# Substitutions in a minibinder against nuclear transport factor 2

The starting design is a 92-residue helical minibinder that lies against nuclear transport factor 2 from Hydroidolina, mainly through its third helix.

Target sequence: MDLQTAEAVAIAFCNHYYGMFDTDRSSLASLFYESSLMKFEGDTKIGVEAIMKKLLELPFKVVKHIPTTVDGQPTIDNGVLITVNGQLKTDDDPPHAFSEMFHLKNSGGGWIILNNAFRLSIHNS

Starting design: LKEQIDLIDELLYVAQNTGDMKEYERLLKRLSKLPGTHNAVLQLSVMKELLKNNDPKDPKTQKIFRELADGAKEYVRREYKKEKRKNKKKHQ

Structure prediction before any mutation:
Amino acid sequence: MDLQTAEAVAIAFCNHYYGMFDTDRSSLASLFYESSLMKFEGDTKIGVEAIMKKLLELPFKVVKHIPTTVDGQPTIDNGVLITVNGQLKTDDDPPHAFSEMFHLKNSGGGWIILNNAFRLSIHNS
Amino acid sequence: LKEQIDLIDELLYVAQNTGDMKEYERLLKRLSKLPGTHNAVLQLSVMKELLKNNDPKDPKTQKIFRELADGAKEYVRREYKKEKRKNKKKHQ
């Protein structure tokens, strides 16, 4: 996969993922597979069921992801590595900076998330 | 199923032959309202992003567009088979 295609995948995927997340995150299950691995603030979840339980238990009613930087690059396995920085707004809370990573692979005619990592960008000195 | 496949073929045709972004977006929105299209819409959104910055007449671009459309069709066929199996279980 060339660089230009990987960059297009990163942009299209992030628009799709955050759109689904922010409107009905239960619909995200179709993007994970049985061995997907998510690191959420250092907590490890493996598999669609554990990942979806984590996402659905998050303690907010209203969420908005505002990506400011979306970078995509091809991986040796014909996948795409995506890094995202942006702001996360939940309910009436002040926005917080976040960083997120996805490793995507096209399998069976669909893009699936093999690996994901999410962190609020909390500065500790 | 036939409606999803026909829309994907039409999206490919528009991308390869017209480059009409407004028509592409209209068709893509229609596809997104049909069942089992989640990841197919994603594949075709990648095509949309490529269309913004590439000549659709370029053979390399044409090849990538066909590959994305084929992937989208494979996805909706697979989702249709899954839904058929689910409905069989409910009726047994």
């Amino acid at each position: 996969m060339d660089l230009q295609t990987a960059e297009a995948v990163a942009i299209a995927f992030c628009n799709h993922y955050y759109g689904m997340f922010d409107t009905d995150r239960s619909s995200l299950a179709s993007l994970f597979y049985e061995s997907s691995l998510m690191k959420f603030e250092g907590d490890t979840k493996i598999g669609v069921e554990a990942i979806m339980k984590k996402l659905l238990e998050l303690p907010f009613k209203v969420v908005k992801h505002i990506p400011t930087t979306v970078d995509g690059q091809p991986t040796i396995d014909n996948g795409v590595l995506i890094t995202v920085n942006g702001q996360l707004k939940t309910d009436d809370d002040p926005p917080h900076a976040f960083s997120e990573m996805f490793h995507l692979k096209n399998s069976g005619g669909g893009w699936i998330i093999l690996n994901n990592a999410f962190r609020l960008s909390i500065h500790n000195s | 199923l036939k409606e999803q496949i026909d829309l994907i073929d039409e999206l490919l045709y528009v991308a390869q032959n017209t480059g009409d972004m407004k028509e592409y977006e209209r068709l893509l929105k229609r596809l997104s309202k049909l069942p089992g299209t989640h990841n197919a819409v994603l594949q075709l959104s990648v095509m949309k992003e490529l269309l913004k910055n590439n000549d659709p007449k370029d053979p390399k671009t044409q090849k990538i567009f066909r590959e994305l459309a084929d992937g989208a069709k494979e996805y909706v066929r697979r989702e249709y088979k899954k839904e058929k199996r689910k409905n069989k279980k409910k009726h047994q």

Binder helix 3 runs along a helical face of the target, from Ala8 to Met20, and also meets the target's Trp111. Binder helix 4 reaches the target loop around Gly108 and Gly109. All structures and effects described here are computed, and none has been confirmed by experiment. Each round is compared with the parent sequence, the best design up to that point.

## Round 1: H38Y/E49D/E74Y

In binder helix 3, His38 rests on target His16 and Met20, and Glu49 on target Ala8, Ile11 and Ala12. Glu74, in helix 4, lies against target Gly108 and Gly109. The result is a large predicted loss. The variant has no reliable placement on the target, so the cause cannot be traced.

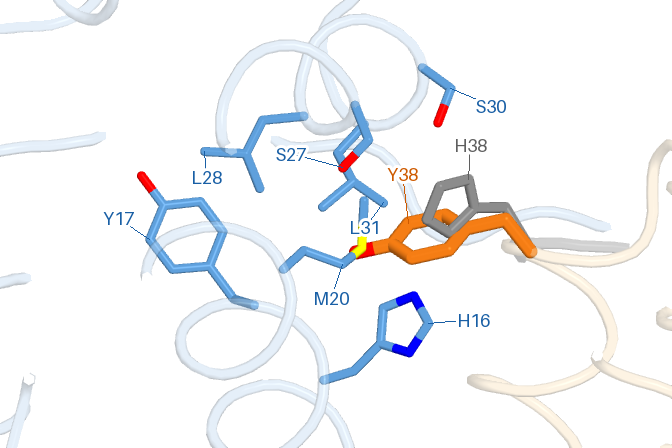
H38Y, overlaid on the parent's pose near target His16, Met20 and Leu31, with the old side chain gray, the new one orange and target residues blue. The close-ups each come from a single predicted structure, whose polar contacts are dashed; only those that persist from model to model count as bonds in the text.

## Round 2: H38F/N53K

Binder His38 again starts against target His16 and Met20, while Asn53, further along helix 3, only grazes target Gln4. The pair outperforms the parent in silico and is carried forward. Phe38 keeps both neighbors, reaches target Leu31 and forms a backbone hydrogen bond with target His16. Lys53 stays marginal. A nonpolar ring plausibly suits the methionine and leucine better than histidine does, though neither substitution is tested alone.

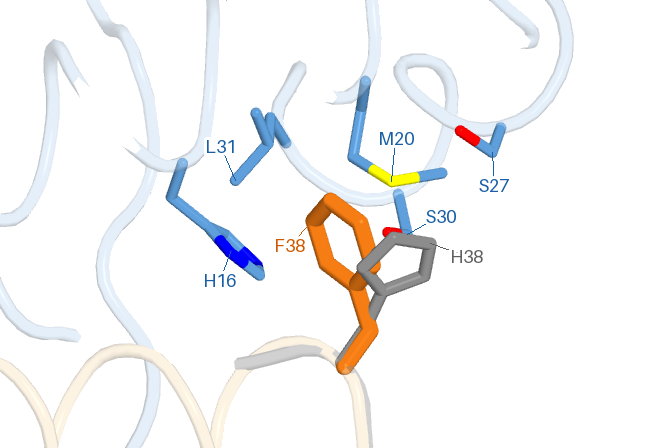
H38F beside target His16, Met20 and Leu31.

## Round 3: F38L/L50R/K60M

Binder Phe38 covers target His16, Met20 and Leu31, and Leu50 touches target Gln4 and Ala8. Lys60, in helix 4, has no stable partner in this parent. The variant scores far below it and yields no dependable pose. Losing the ring or putting a charge against target Ala8 could each contribute.

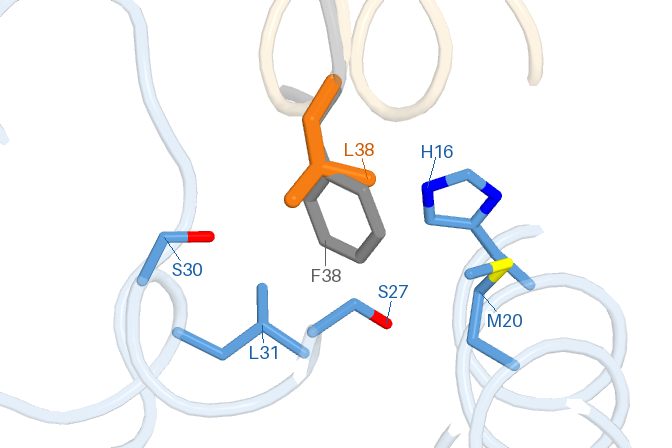
F38L, overlaid on the parent's pose near target His16, Met20 and Leu31.

## Round 4: L1M/Q43N

Binder Leu1 makes no lasting target contact. Gln43, in helix 3, hydrogen-bonds to target Asn106 and Trp111 and leans on the tryptophan. The predicted effect is positive, and both substitutions enter the parent sequence. Asn43 retains only the bond to Trp111, and Met1 remains unengaged. The shorter amide may fit more comfortably, but the contacts alone do not explain the gain.

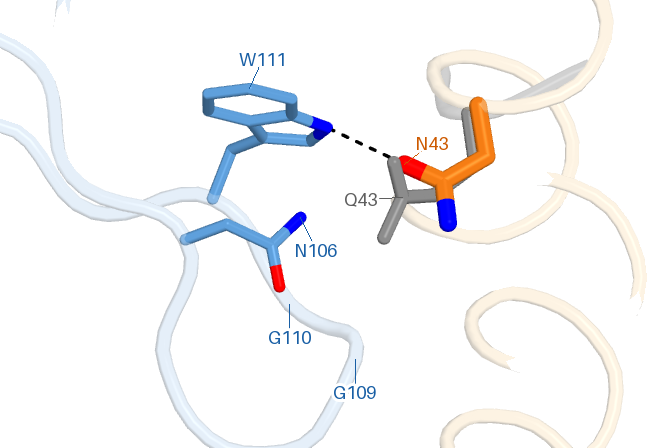
Q43N with target Asn106 and Trp111.

## Round 5: L42M/L50I

Binder Leu42 sits among target Ala12, Phe13, His16 and Trp111, while Leu50 meets target Gln4 and Ala8. The variant scores about level with the parent, which is retained. Met42 gives up His16, and Ile50 gives up Gln4. Elsewhere, binder Ser45 and Tyr75 gain hydrogen bonds to target His16 and Asn106 respectively, and binder Glu74 leaves target Gly108. These changes may offset one another.

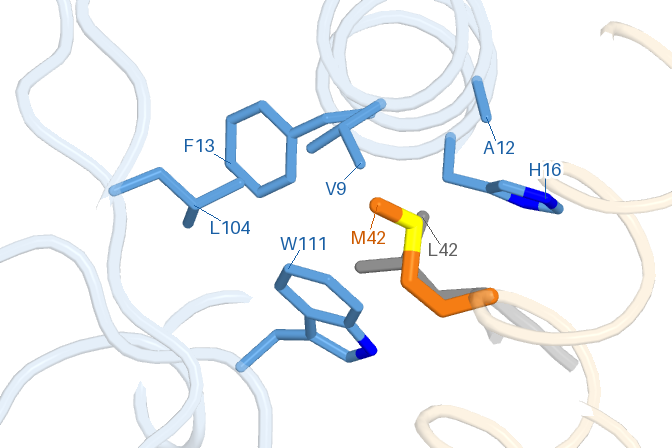
L42M among target Ala12, Phe13, His16 and Trp111.

## Round 6: N43I/G71H/E74S

Binder Asn43 bonds to target Trp111. In helix 4, Gly71 brushes target Gly109, and Glu74 rests on target Gly108. This combination is predicted to diminish binding sharply, and its pose is uncertain. Isoleucine's side chain cannot hydrogen-bond, and histidine may crowd the target loop.

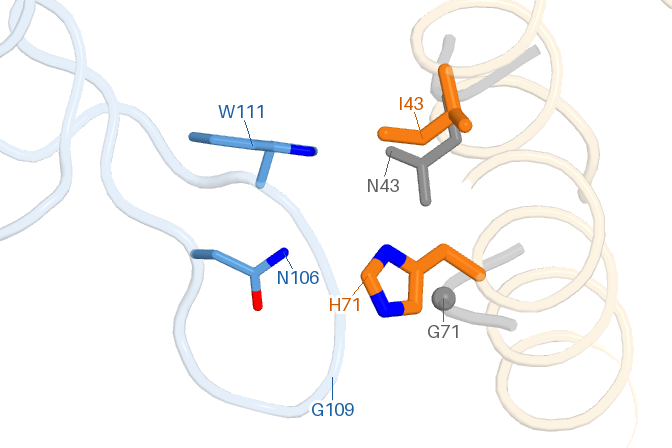
N43I/G71H near target Asn106, Gly109 and Trp111.

## Round 7: K22D/T37S/L42M

Binder Lys22 (helix 2) and Thr37 (helix 3) have no persistent target contacts, while Leu42 lies against target Ala12, Phe13, His16 and Trp111. The set brings a predicted gain and becomes the parent sequence.

Met42 trades target His16 for Val9, and the hydrogen bonds from binder Ser45 and Tyr75 seen in round 5 return. Binder Val46 loses target Ala8, and Glu74 loses target Gly108. Flexible methionine may settle better into this hydrophobic patch. Asp22 and Ser37 stay off the interface, although indirect contributions remain possible.

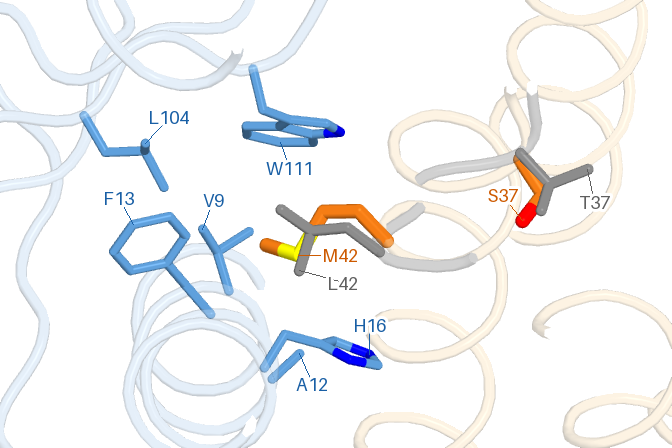
L42M/T37S, with target Val9, Ala12, Phe13 and Trp111.

## Round 8: E49D/I64K/Y75F

Binder Glu49 lies on target Ala8 and Ile11. In helix 4, Ile64 skims target Asp2 and Thr5, while Tyr75 bonds to target Asn106 and touches Gly110. The variant underperforms heavily in silico. Lys64 forms a salt bridge with Asp2, but Asp49 no longer reaches Ile11. Phe75 contacts target Gly109, Gly110 and Trp111 but loses the bond to Asn106. The lost reach and missing hydroxyl may outweigh the new charge pair.

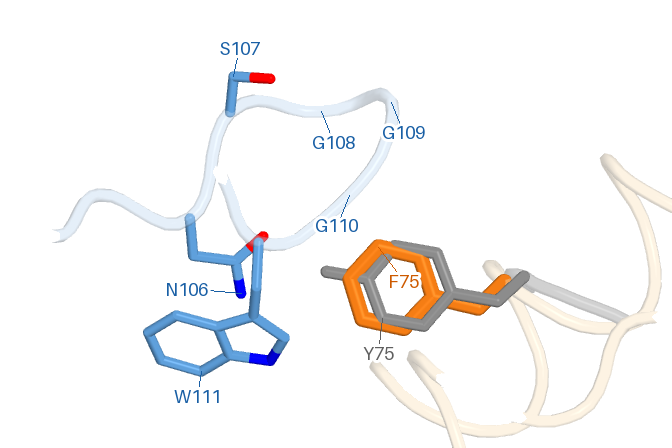
Y75F beside target Asn106, Gly109, Gly110 and Trp111.

## Round 9: K53R/I64Y

Both binder positions are peripheral, with Lys53 just reaching target Gln4 and Ile64 just reaching target Asp2 and Thr5. The predicted effect is strongly negative. Arg53 moves onto target Ala8, and Tyr64 stays marginal. Binder Met42 loses target Val9, Ser45 loses target His16 and Leu50 loses target Gln4, while other contacts form. Bulkier edge residues may shift helix 3.

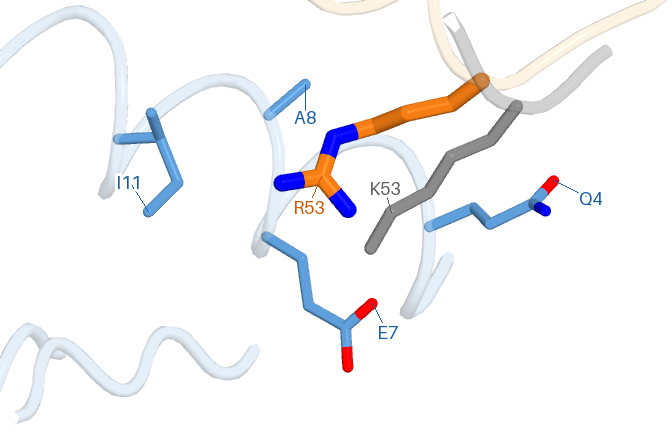
K53R near target Gln4, Ala8 and Ile11.

## Round 10: N39H/N43D

Binder Asn39, in helix 3, nestles against target Gly110 and Trp111 and bonds to the tryptophan's backbone. Asn43 also bonds to Trp111. Replacing both gives a large predicted loss. His39 keeps only Gly110, whereas Asp43 preserves its hydrogen bond. Binder Met42 and Ser45 also lose target Val9 and His16 respectively. A looser hold on Trp111, or an unpaired charge beside it, may be responsible.

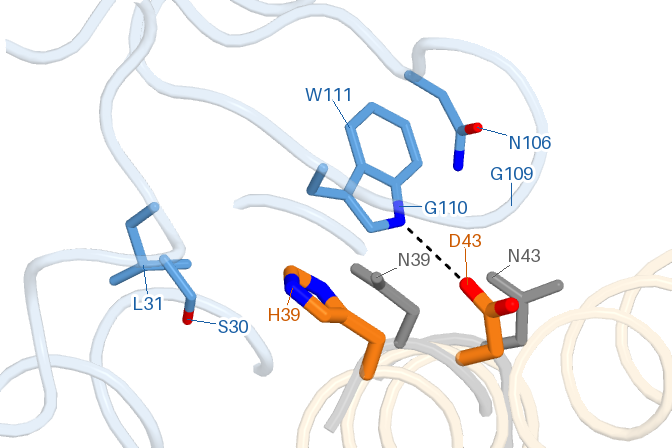
N39H/N43D beside target Gly110 and Trp111.

## Round 11: N43K/N54I

Binder Asn43 hydrogen-bonds to target Trp111, and Asn54, in the loop after helix 3, to target Gln4. The variant scores far below the parent, with no trustworthy pose. Both small amides are gone, which may remove polar anchors at separate parts of the interface.

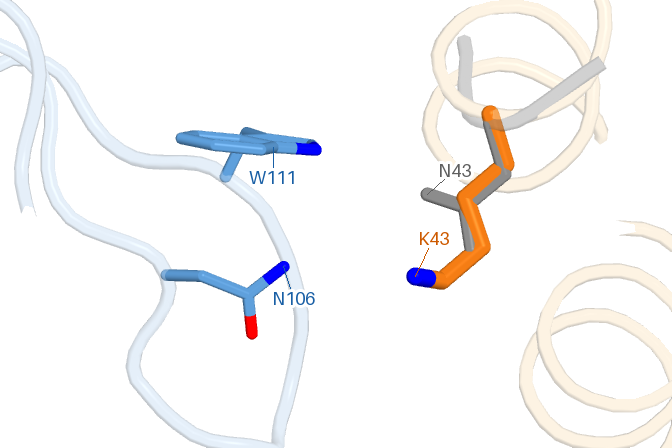
N43K near target Asn106 and Trp111.

## Round 12: M42F/E83R

Binder Met42 fills the patch formed by target Val9, Ala12, Phe13 and Trp111. Glu83, in helix 4, has no steady partner. The change is predicted to diminish binding greatly. Arg83 remains unengaged, and Phe42 adds target His16 and Leu104, but the hydrogen bonds from binder Ser45 and Tyr75 disappear. The rigid ring may displace its neighbors, so broader contact need not mean a better fit.

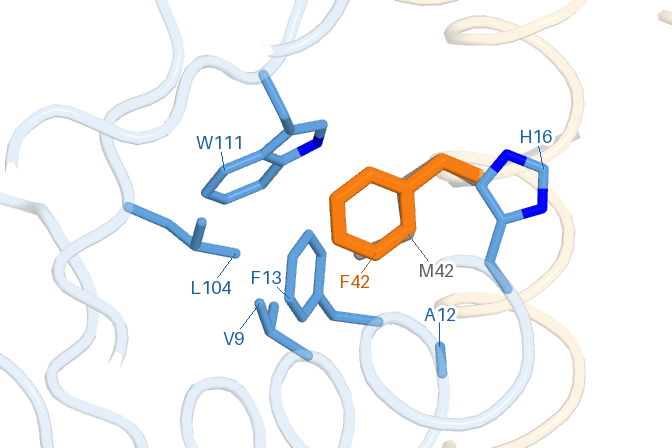
M42F among target Val9, Phe13, His16, Leu104 and Trp111.

## Round 13: Y24F/N39H/L50V

Binder Tyr24, in helix 2, makes no consistent target contact. Asn39 engages target Gly110 and Trp111, and Leu50 touches target Gln4 and Ala8. The variant underperforms by a wide margin in silico. Phe24 stays off the interface and His39 keeps the asparagine's contacts this time, but Val50 hardly reaches Ala8. Binder Met42 loses target Val9, and Tyr75 loses target Asn106. Valine may be too short, although His39 is shared with the loss in round 10.

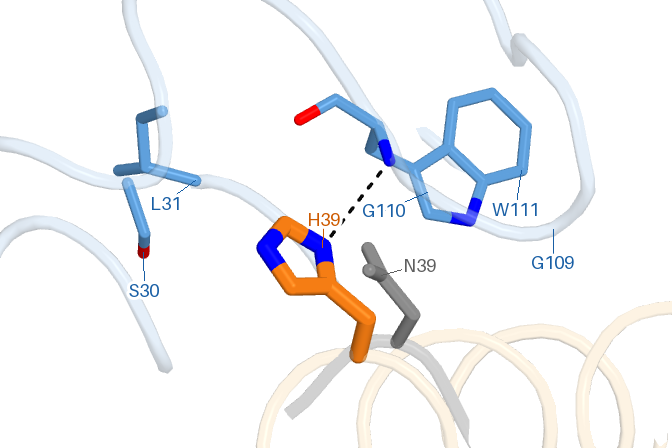
N39H against target Gly110 and Trp111.

## Round 14: M42L/N54K

Binder Met42 contacts target Val9, Ala12, Phe13 and Trp111, and Asn54 bonds to target Gln4. The outcome is a predicted loss. Lys54 keeps that bond and adds a salt bridge to target Asp2. Leu42 swaps Val9 for target His16, and the bonds from binder Ser45 and Tyr75 vanish. This fits a preference for methionine, though the lysine's effect cannot be separated.

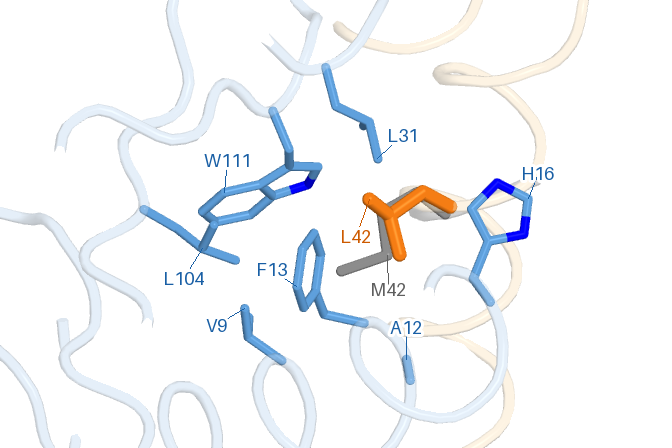
M42L among target Val9, Ala12, Phe13, His16 and Trp111.

## Round 15: M1L/M42L/N43Q

These substitutions restore starting residues. Binder Met1 has no regular contact, Met42 occupies the patch between target Val9 and Trp111, and Asn43 bonds to Trp111. The variant scores far below the parent. Gln43 regains target Asn106 as binder Tyr75 loses it, and Leu42 again misses Val9. Since Leu1 is unengaged, positions 42 and 43 are the likelier causes, and the longer glutamine may compete with the tyrosine.

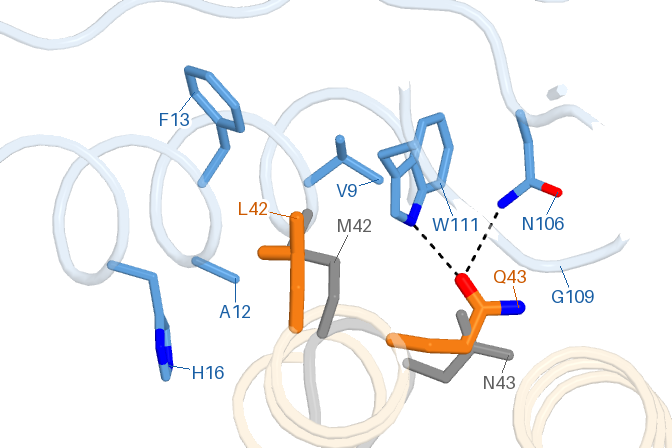
M42L/N43Q with target Val9, His16, Asn106 and Trp111.

## Round 16: E49D/L50I

Binder Glu49 rests on target Ala8 and Ile11, and Leu50 on target Gln4 and Ala8. The predicted effect is strongly negative, and no convincing pose emerges. Ile50 is tolerated alongside L42M in round 5, whereas Asp49 also accompanies the losses in rounds 1 and 8. Aspartate is therefore the stronger suspect, being shorter than glutamate and less favorable in helices.

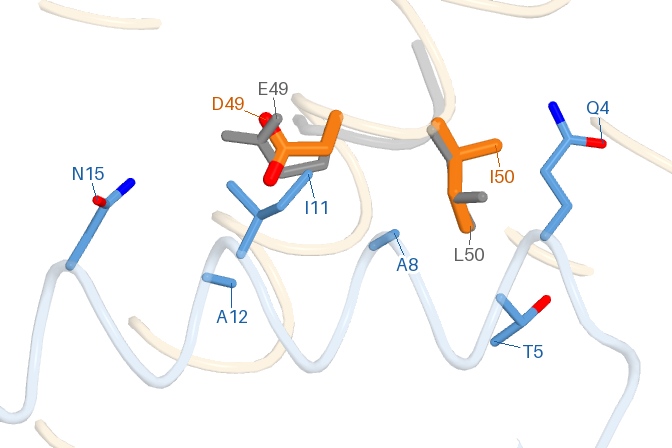
E49D/L50I facing target Gln4, Ala8 and Ile11.

## Round 17: M42F/Y75E

Binder Met42 sits among target Val9, Ala12, Phe13 and Trp111, while Tyr75 meets target Asn106 and Gly110. The pair produces a large predicted loss. Phe42 reaches target His16 and Leu104 but leaves Val9. Glu75 bonds to the Gly110 backbone instead of Asn106, and binder Asn39 loses its hold on both Gly110 and Trp111. The new residues may disturb the fit around the tryptophan.

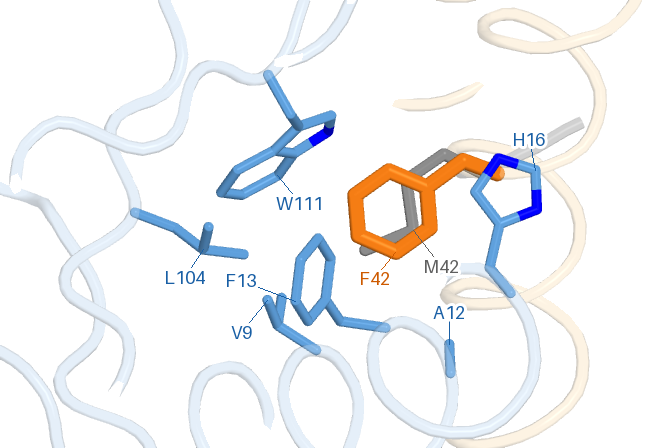
M42F near target Phe13, His16, Leu104 and Trp111.

## Round 18: N54Q/R78H

Binder Asn54 bonds to target Gln4. Arg78, in helix 4, lies against target Gly108 and bonds to its backbone. The variant underperforms in silico. Gln54 preserves its bond, but His78 has no lasting contact, and binder Met42 slips off target Val9. Histidine probably lacks the reach that lets arginine hold the loop.

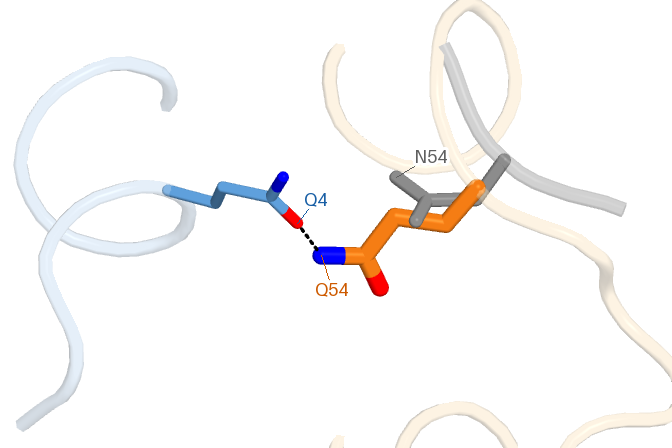
N54Q beside target Gln4.

## Round 19: N43L/Y75H

Binder Asn43 and Tyr75 hydrogen-bond to target Trp111 and Asn106 respectively, and the tyrosine also touches target Gly110. Replacing them is predicted to diminish binding substantially, and the complex has no well-defined pose. Leucine offers no polar group, and histidine may be too short to stand in for tyrosine.

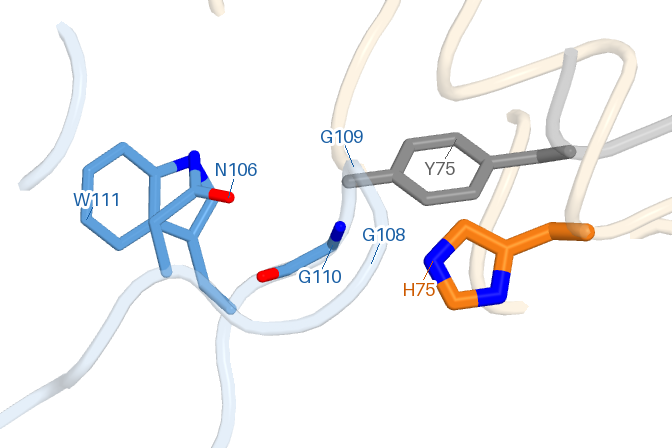
Y75H near target Asn106, Gly110 and Trp111.

## The resulting design

The best design overall comes from round 7 and carries L1M/K22D/T37S/H38F/L42M/Q43N/N53K. It scores far above the starting design, and its interface is predicted with confidence.

Final sequence: MKEQIDLIDELLYVAQNTGDMDEYERLLKRLSKLPGSFNAVMNLSVMKELLKKNDPKDPKTQKIFRELADGAKEYVRREYKKEKRKNKKKHQ

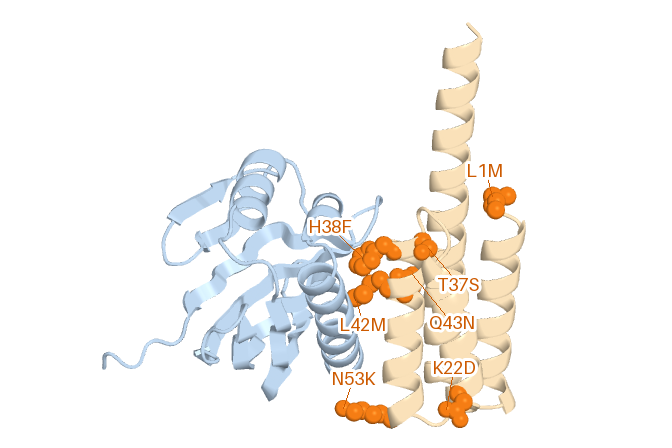
The final complex, with the target pale blue, the binder pale orange and the side chains that differ from the start as orange spheres.

## What the target wants from a binder

The predictions favor a helix with well-fitted nonpolar side chains along the target's helical face. That means phenylalanine at binder position 38 against target His16, Met20 and Leu31, and methionine at 42 against target Val9, Ala12, Phe13 and Trp111. Binder Val46, Glu49 and Leu50 extend the contact toward target Ala8, Ile11 and Gln4, where side-chain length appears to matter.

Around this core, the favored design uses polar groups of suitable reach. Binder Asn39 and Asn43 hold target Trp111, Ser45 bonds to target His16, and Asn54 bonds to target Gln4. From helix 4, Tyr75 reaches target Asn106, and Arg78 reaches the backbone of target Gly108.

Because the substitutions come in groups, the warnings are inferences. The predictions disfavor histidine at binder position 39, phenylalanine at 42, aspartate at 49, charged or aliphatic residues at 43, and replacing Tyr75 or Arg78. Neither a salt bridge to target Asp2 nor broader packing at position 42 is enough to boost predicted binding in variants that give up established contacts.